Student: The target is a transcription factor zinc-finger domain-containing protein from a Deltaproteobacteria bacterium: MKCPKCRSDTLADFNIDDVVVNRCSSCDGIWFDAHELSQLLAEDARQVAQLRRGSLREELDGKKGVCPRDHGELLRVYSAVDKSVIVDACPDCRGIWLDGGEFAKLFAARAS

The starting minibinder has 94 residues: SEKEIKELLKKVKEEIKEFVEEVEKYLKKKLPDKKKAREIIMQLVMLELLITYAFASKAARSGSMSPEEIMEIVRKQLKEIFKHVEEIVDEILQ

The predicted pose of the binder on its target:
Amino acid sequence: MKCPKCRSDTLADFNIDDVVVNRCSSCDGIWFDAHELSQLLAEDARQVAQLRRGSLREELDGKKGVCPRDHGELLRVYSAVDKSVIVDACPDCRGIWLDGGEFAKLFAARAS
Amino acid sequence: SEKEIKELLKKVKEEIKEFVEEVEKYLKKKLPDKKKAREIIMQLVMLELLITYAFASKAARSGSMSPEEIMEIVRKQLKEIFKHVEEIVDEILQ
Repeated sequence: MKCPKCRSDTLADFNIDDVVVNRCSSCDGIWFDAHELSQLLAEDARQVAQLRRGSLREELDGKKGVCPRDHGELLRVYSAVDKSVIVDACPDCRGIWLDGGEFAKLFAARAS
Repeated sequence: SEKEIKELLKKVKEEIKEFVEEVEKYLKKKLPDKKKAREIIMQLVMLELLITYAFASKAARSGSMSPEEIMEIVRKQLKEIFKHVEEIVDEILQ
């Protein structure tokens, strides 16, 4: 599939705690389909720390995202915990995109 | 100990489950005719909850924080998430 942000054909399956999500090997962003977040919460979260991989890329931060399922524009929503982080959500399929490094930034904000 | 870690994470999961039910009831009450909006908000909530749970798990396993400190942070995060949900709902209802 094409990455929502960098648009490379590098968005591929990535297994976390027996849940398959999608990760871009080019920019390290993560795509969650509608039910995958609840599936991850039902598990023991042993491998969720792997989602902390990647670095923020300034050139992608302000770029509009494109849904990899229906090709529509993603909605940009501020995180409740760190309002400097914008999460992208598809209004039609309800999937969620995080840029590379954003999971780590949100994770670090829990300690503040 | 491993037993104490498992007991703590079970408690965190119970708090998360109760919180999800609370948010779902709130959204149904405030946005009864906006199913798509409620579903998107729930996905955003689930993301924040996953990150909070991952933090609690790491903190418990590293031994860097006491169980009481971890639970205090978890409950603070749940309050912040709910406040954000209220803000989104208010914007929709303007």

Where do they meet?

Tutor: The binder's second helix lies along a hydrophobic surface that includes target Leu37, Leu41, Val48, Phe103, Leu106 and Phe107, bordered by charged residues such as Arg110. Binder helices 1 and 3 add peripheral contacts. Every structure and binding effect here, however believable, is computed rather than measured.

Student: What does p.Met46Phe/p.Lys58Glu do?

Tutor: In binder helix 2, Met46 rests against target Leu37, Ser38 and Leu41, while Lys58 touches target Phe107 near the similarly charged Arg52. Predicted affinity is essentially unchanged, so the start remains the incumbent, the design each new swap builds on. Phe46 keeps the same partners, and Glu58 forms a salt bridge with target Arg52. An attractive new charge pair need not improve the whole design.

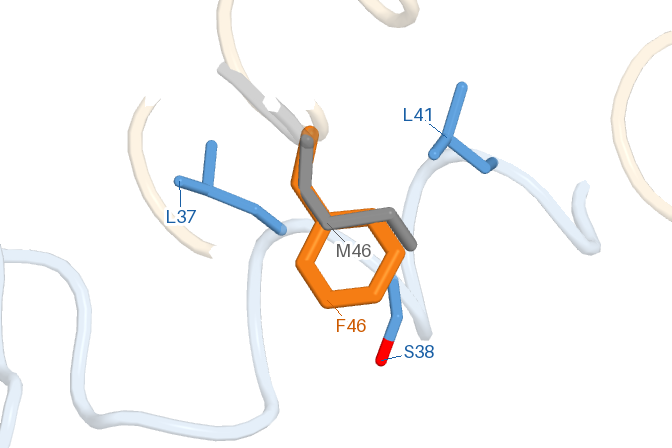
The swap p.Met46Phe beside target Leu37, Ser38 and Leu41, with the old side chain gray, the new one orange and target residues blue. Dashes in these pictures mark polar contacts in a single prediction; only those that persist from model to model count as bonds in the text.

Student: What about p.Ala54Leu?

Tutor: Ala54, in helix 2, touches target Val48 and Phe107. This design is predicted to bind worse. Leucine trades target Val48 for Phe103, and binder Lys13 loses its salt bridge to target Asp44. The extra bulk may be awkward in this binding arrangement.

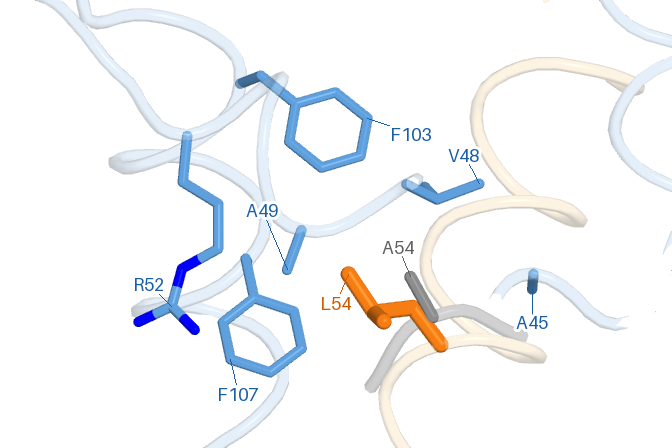
The swap p.Ala54Leu among target Ala45, Val48, Phe103 and Phe107.

Student: And p.Ile51Leu?

Tutor: Ile51 sits midway along helix 2, against target Phe103, Leu106, Phe107 and Arg110. Predicted affinity decreases. Leucine loses target Arg110, and binder Leu50 and Phe55 lose target Val48 and Phe107, respectively. Moving the side chain's branch point probably disturbs the neighboring packing, even with size unchanged.

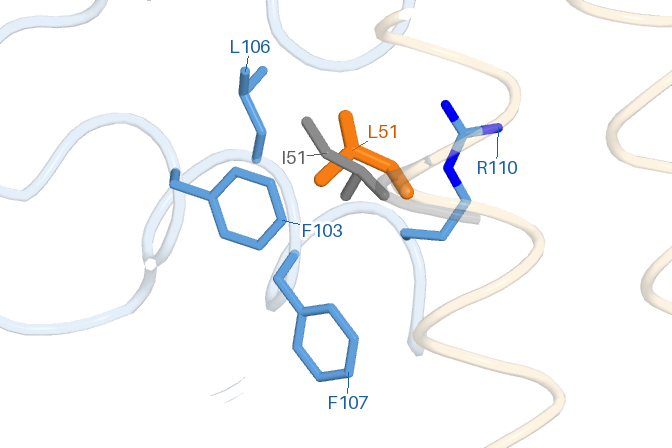
The swap p.Ile51Leu with target Phe103, Leu106, Phe107 and Arg110.

Student: How does p.Ile73Leu compare?

Tutor: Ile73, in helix 3, only grazes target Arg110. The design ties with the incumbent by the score. Leucine is equally peripheral, which probably explains why branching matters little here.

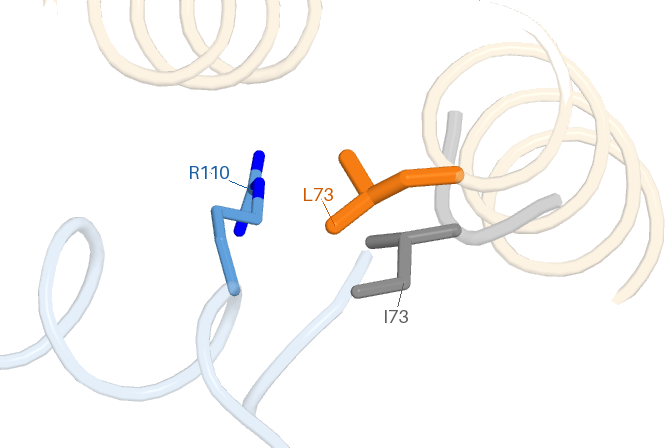
The swap p.Ile73Leu near target Arg110.

Student: What happens with p.Glu48Met?

Tutor: Glu48, in helix 2, hydrogen-bonds to target Ser79 and the Ala80 backbone, and holds target Arg110 through a salt bridge and a backbone hydrogen bond. The swap is strongly disfavored by the calculation. Methionine merely leans on target Ala80 and Val81, and binder Thr52 also loses its hydrogen bond to Arg110. Nonpolar contact apparently cannot replace the carboxylate's network.

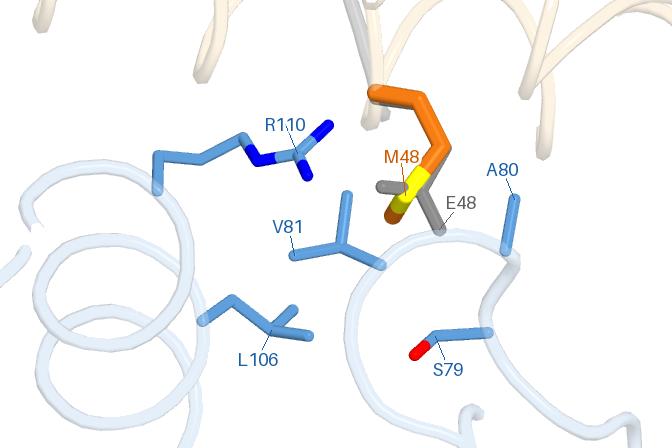
The swap p.Glu48Met with target Ser79, Ala80, Val81 and Arg110.

Student: And p.His84Trp?

Tutor: His84, in helix 3, touches target Ala80 and hydrogen-bonds to the backbone of target Tyr78. This design is predicted to bind better and becomes the incumbent. Tryptophan keeps both interactions and also packs against Tyr78. Its larger ring probably helps by covering more surface while still offering a hydrogen-bond donor.

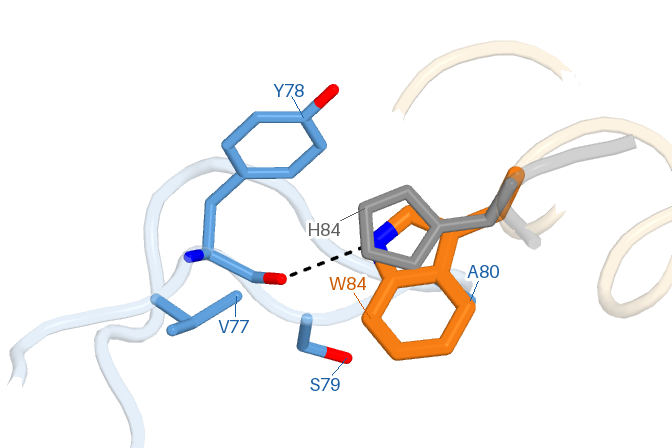
The swap p.His84Trp beside target Val77, Tyr78, Ser79 and Ala80.

Student: With Trp84 carried forward, what does p.Ser57Ile do?

Tutor: Ser57, in helix 2, hydrogen-bonds to the backbone of target Asp44. The design is inferior by the score. Isoleucine touches target Ala45 but cannot make that bond, and a bulky hydrophobic group may suit this polar edge poorly.

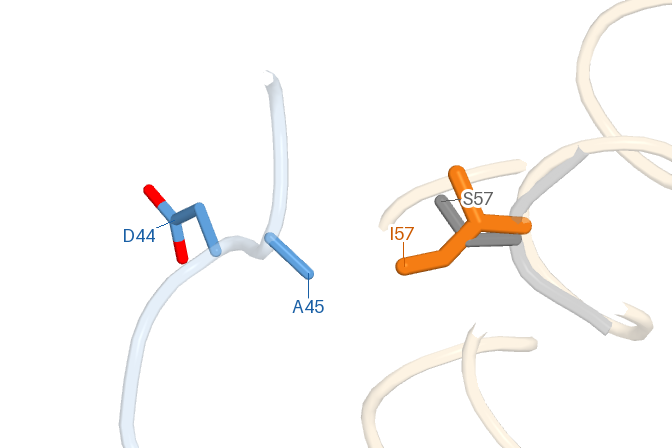
The swap p.Ser57Ile beside target Asp44 and Ala45.

Student: What about p.Ile51Val/p.Ser57Thr?

Tutor: Ile51 occupies the patch around target Phe103, and Ser57 bonds to target Asp44. Predicted affinity holds roughly steady, so neither swap is kept. Valine retains isoleucine's partners, including target Arg110, perhaps because both branch close to the backbone. Threonine only brushes target Asp44 and Ala45, suggesting that serine's bond is dispensable.

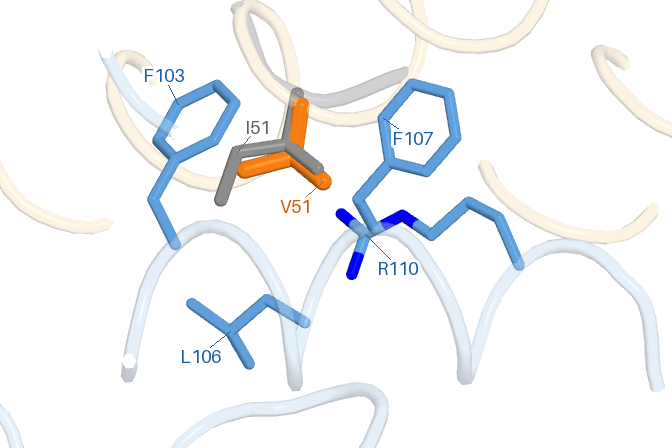
The swap p.Ile51Val with target Phe103, Leu106, Phe107 and Arg110.

Student: How does p.Leu47Val/p.Glu87Asp fare?

Tutor: Leu47, in helix 2, nestles among target Leu37, Val87, Ile96 and Leu98, and Glu87, in helix 3, pairs with target Lys83. The design is predicted to bind worse. Valine no longer reaches target Val87, and aspartate loses the salt bridge. Both side chains are shorter, and either loss of reach could be responsible.

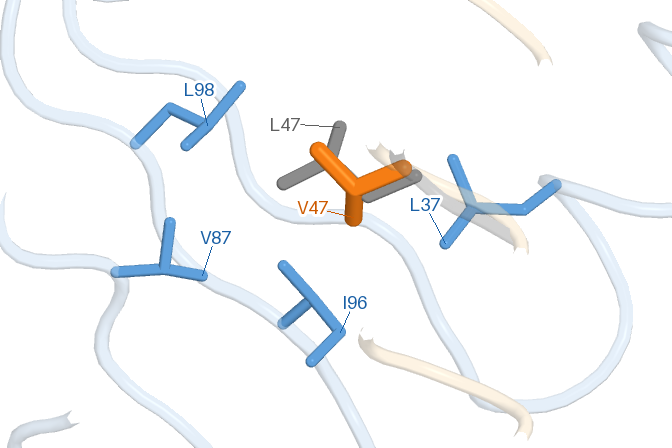
The swap p.Leu47Val among target Leu37, Val87, Ile96 and Leu98.

Student: And p.Leu49Glu/p.Thr52Glu?

Tutor: In helix 2, Leu49 touches target Leu41, and Thr52 hydrogen-bonds to target Arg110. Predicted affinity decreases sharply. The binder cannot be placed reliably, so its new contacts are unknown. A charge beside target Leu41, or acids crowded around binder Glu48, might be costly, but that is conjecture.

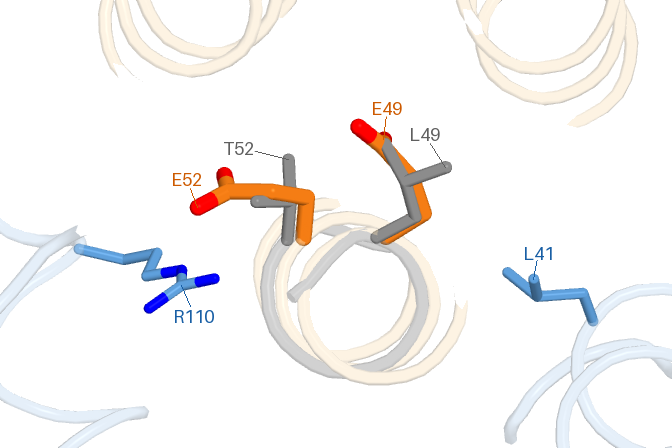
The swaps p.Leu49Glu/p.Thr52Glu laid onto the earlier design's pose, near target Leu41 and Arg110.

Student: What does p.Trp84Phe do?

Tutor: Trp84 lies against target Tyr78 and Ala80 and bonds to the Tyr78 backbone. The calculation rates the two designs about equally, and tryptophan stays. Phenylalanine keeps only Ala80, so the Tyr78 contacts cannot fully explain tryptophan's advantage over histidine. A more hydrophobic ring may be what counts.

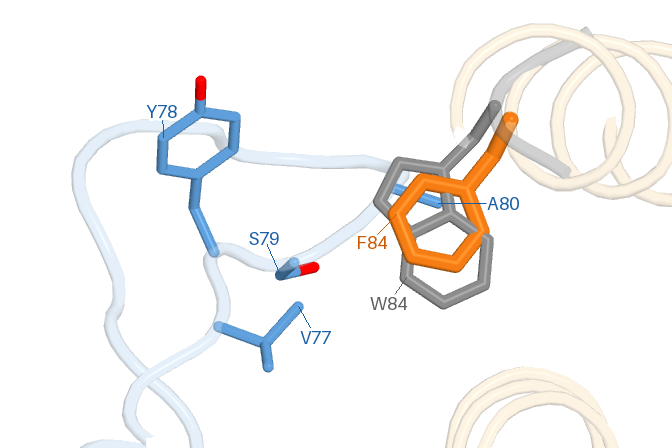
The swap p.Trp84Phe beside target Val77, Tyr78, Ser79 and Ala80.

Student: What about p.Leu49Phe/p.Thr52Trp?

Tutor: These again replace the binder's contact with target Leu41 and its threonine bond to target Arg110. The pair is disfavored by the calculation. Phe49 still meets Leu41, but Trp52 scarcely reaches Arg110. The binder shifts, bringing its Glu15 to target Arg110 and its Phe19 to target Tyr78 and Ala80, while its Glu2 and Lys13 lose polar contacts. Added bulk may drive the move, though neither swap can be singled out.

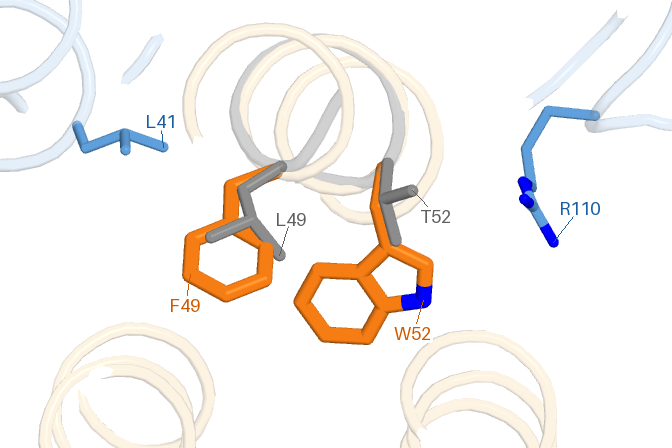
The swaps p.Leu49Phe/p.Thr52Trp near target Leu41 and Arg110.

Student: And p.Leu49Ala alone?

Tutor: This trims the side chain resting on target Leu41. Predicted binding is about the same, and the incumbent stands. Alanine still touches Leu41, and the binder shifts again, pairing its Glu15 with target Arg110 as its Glu2 and Lys13 let go. Position 49 apparently does not need a large side chain.

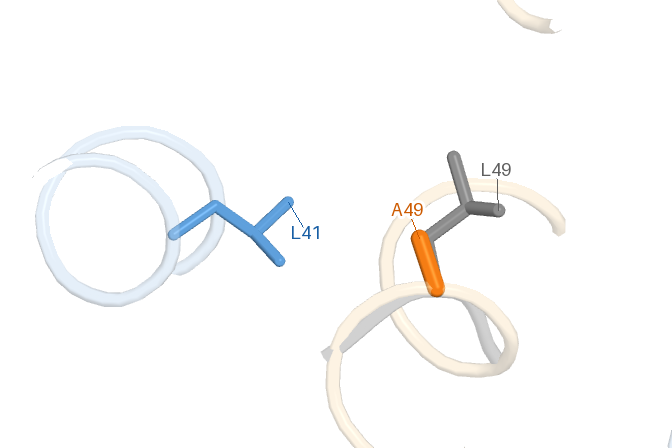
The swap p.Leu49Ala beside target Leu41.

Student: How about p.Leu49Phe/p.Ile51Val?

Tutor: Leu49 meets target Leu41, and Ile51 meets the patch around target Phe103. The design is inferior by the score. Valine keeps those partners, but Phe49 hardly contacts Leu41, and binder Phe55 loses target Phe107. Since valine is tolerated alongside Thr57, suspicion falls on phenylalanine, although no design isolates it.

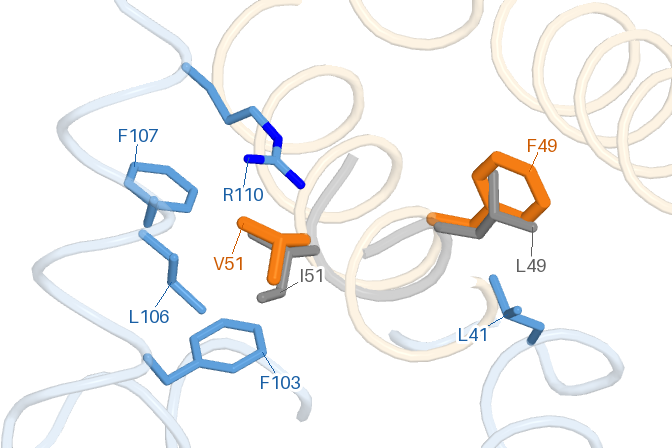
The swaps p.Leu49Phe/p.Ile51Val with target Leu41, Phe103, Phe107 and Arg110.

Student: What happens with p.Phe55Arg?

Tutor: Phe55, in helix 2, covers target Phe107, Arg110 and Ala111. Predicted affinity hardly moves, so phenylalanine stays. Arginine still lies against Phe107 and hydrogen-bonds to the backbone of target Ala109. Binder Glu48 loses target Arg110 but gains contacts with target Ser79 and Val81, so gains and losses may cancel.

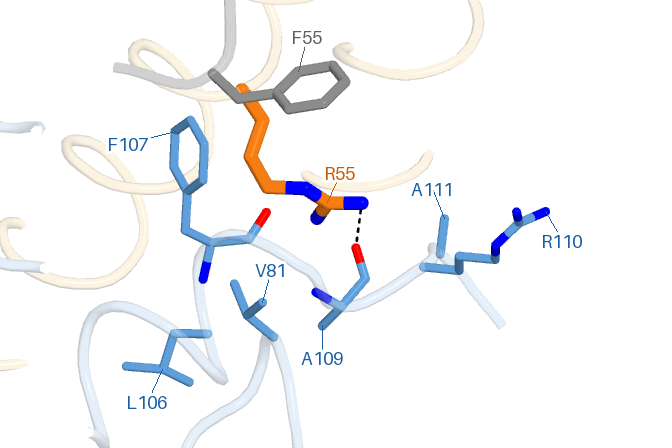
The swap p.Phe55Arg with target Phe107, Ala109, Arg110 and Ala111.

Student: And p.Ala54Leu/p.Ser57Asp?

Tutor: Ala54 touches target Val48 and Phe107, and Ser57 bonds to the target Asp44 backbone. This design is superior by the score and becomes the incumbent. Leu54 keeps alanine's partners and adds target Ala45, Ala49 and Phe103, while Asp57 rests on Ala45. The binder shifts, with its Glu15 reaching target Arg110 and its Phe19 meeting target Tyr78 and Ser79.

Leucine alone is disfavored in the starting design, so context seems decisive. With Asp57 and Trp84 present, the new arrangement may give it room. The gain belongs to the pair, since Asp57 never appears alone.

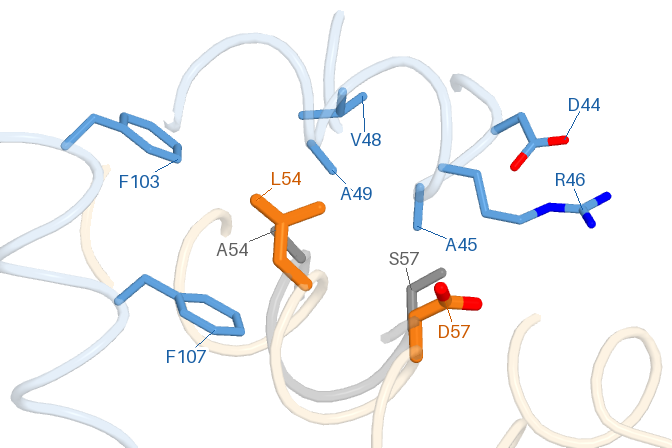
The swaps p.Ala54Leu/p.Ser57Asp among target Asp44, Ala45, Val48, Ala49, Phe103 and Phe107.

Student: Building on that, what does p.Lys11Thr/p.Ile40Pro do?

Tutor: Lys11, in helix 1, sits near the positive charge of target Arg110, and Ile40, in helix 2, touches target Ala89 and Pro91. The design is predicted to bind far worse. Threonine makes no lasting contact, proline keeps only Pro91, and the binder moves, losing those Glu15 and Phe19 contacts. Proline lacks the backbone hydrogen that a helix uses for bonding, making it the likelier cause, though the swaps are not separated.

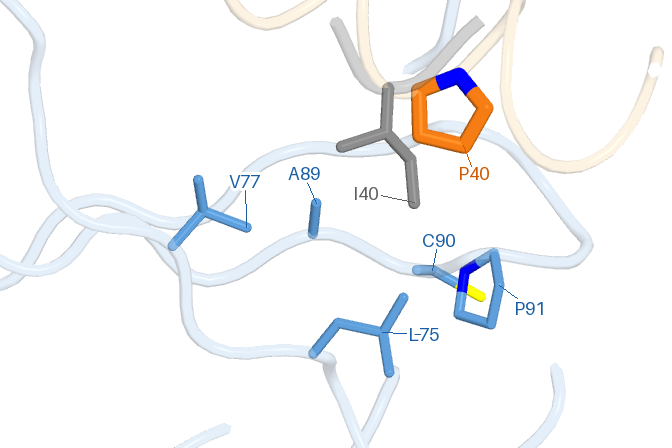
The swap p.Ile40Pro near target Leu75, Val77, Ala89 and Pro91.

Student: What about p.Glu22Asp/p.Glu48Asp?

Tutor: Glu22, in helix 1, forms a salt bridge with target Lys83. Glu48 forms one with target Arg110 and touches Ala80 and Val81. Predicted affinity decreases greatly. Asp22 has no stable partner, Asp48 keeps only Val81, and binder Glu15 and Phe19 lose contacts too. The charges are unchanged, so reach probably matters at one or both positions.

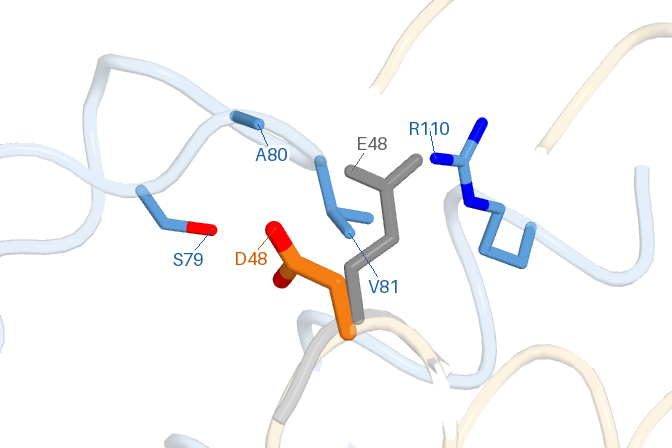
The swap p.Glu48Asp with target Ser79, Ala80, Val81 and Arg110.

Student: Which design comes out best overall?

Tutor: The one carrying p.Ala54Leu/p.Ser57Asp/p.His84Trp, which is predicted to bind far better than the start: SEKEIKELLKKVKEEIKEFVEEVEKYLKKKLPDKKKAREIIMQLVMLELLITYLFADKAARSGSMSPEEIMEIVRKQLKEIFKWVEEIVDEILQ

Its interface is modelled with confidence. Helix 2 remains central, while helix 1 lays Phe19, Val23, Tyr26 and Leu27 along the target stretch from Arg76 to Ala80. Binder Trp84 no longer makes a steady contact, so its present contribution is unclear.

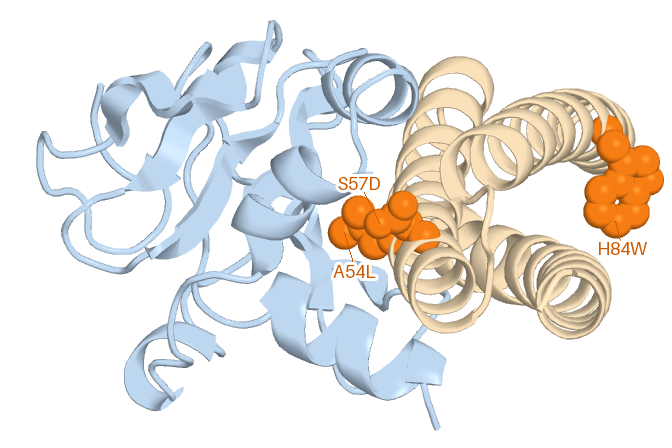
The whole final complex, with the target pale blue, the binder pale orange and side chains that differ from the start as orange spheres.

Student: So what does this target want from a binder?

Tutor: The predictions favor an unbroken helix with a hydrophobic face against target Leu37, Leu41, Val48, Phe103 and Phe107. On the binder, that means leucines at 47 and 50, a beta-branched residue at 51, preferably isoleucine, and leucine at 54 when accompanied by Asp57. They also favor glutamates long enough to reach the target's basic residues, especially binder Glu48 near target Arg110, and possibly Glu22 near target Lys83. Tryptophan or phenylalanine suits binder position 84 in the earlier arrangement, while 46, 55, 58 and 73 tolerate the swaps seen here.

They disfavor methionine at binder position 48, leucine at 51 and isoleucine at 57. On the less direct evidence of paired swaps, they also argue against proline at 40, shorter side chains at 47 and 48, and acidic or bulky aromatic residues at 49 and 52.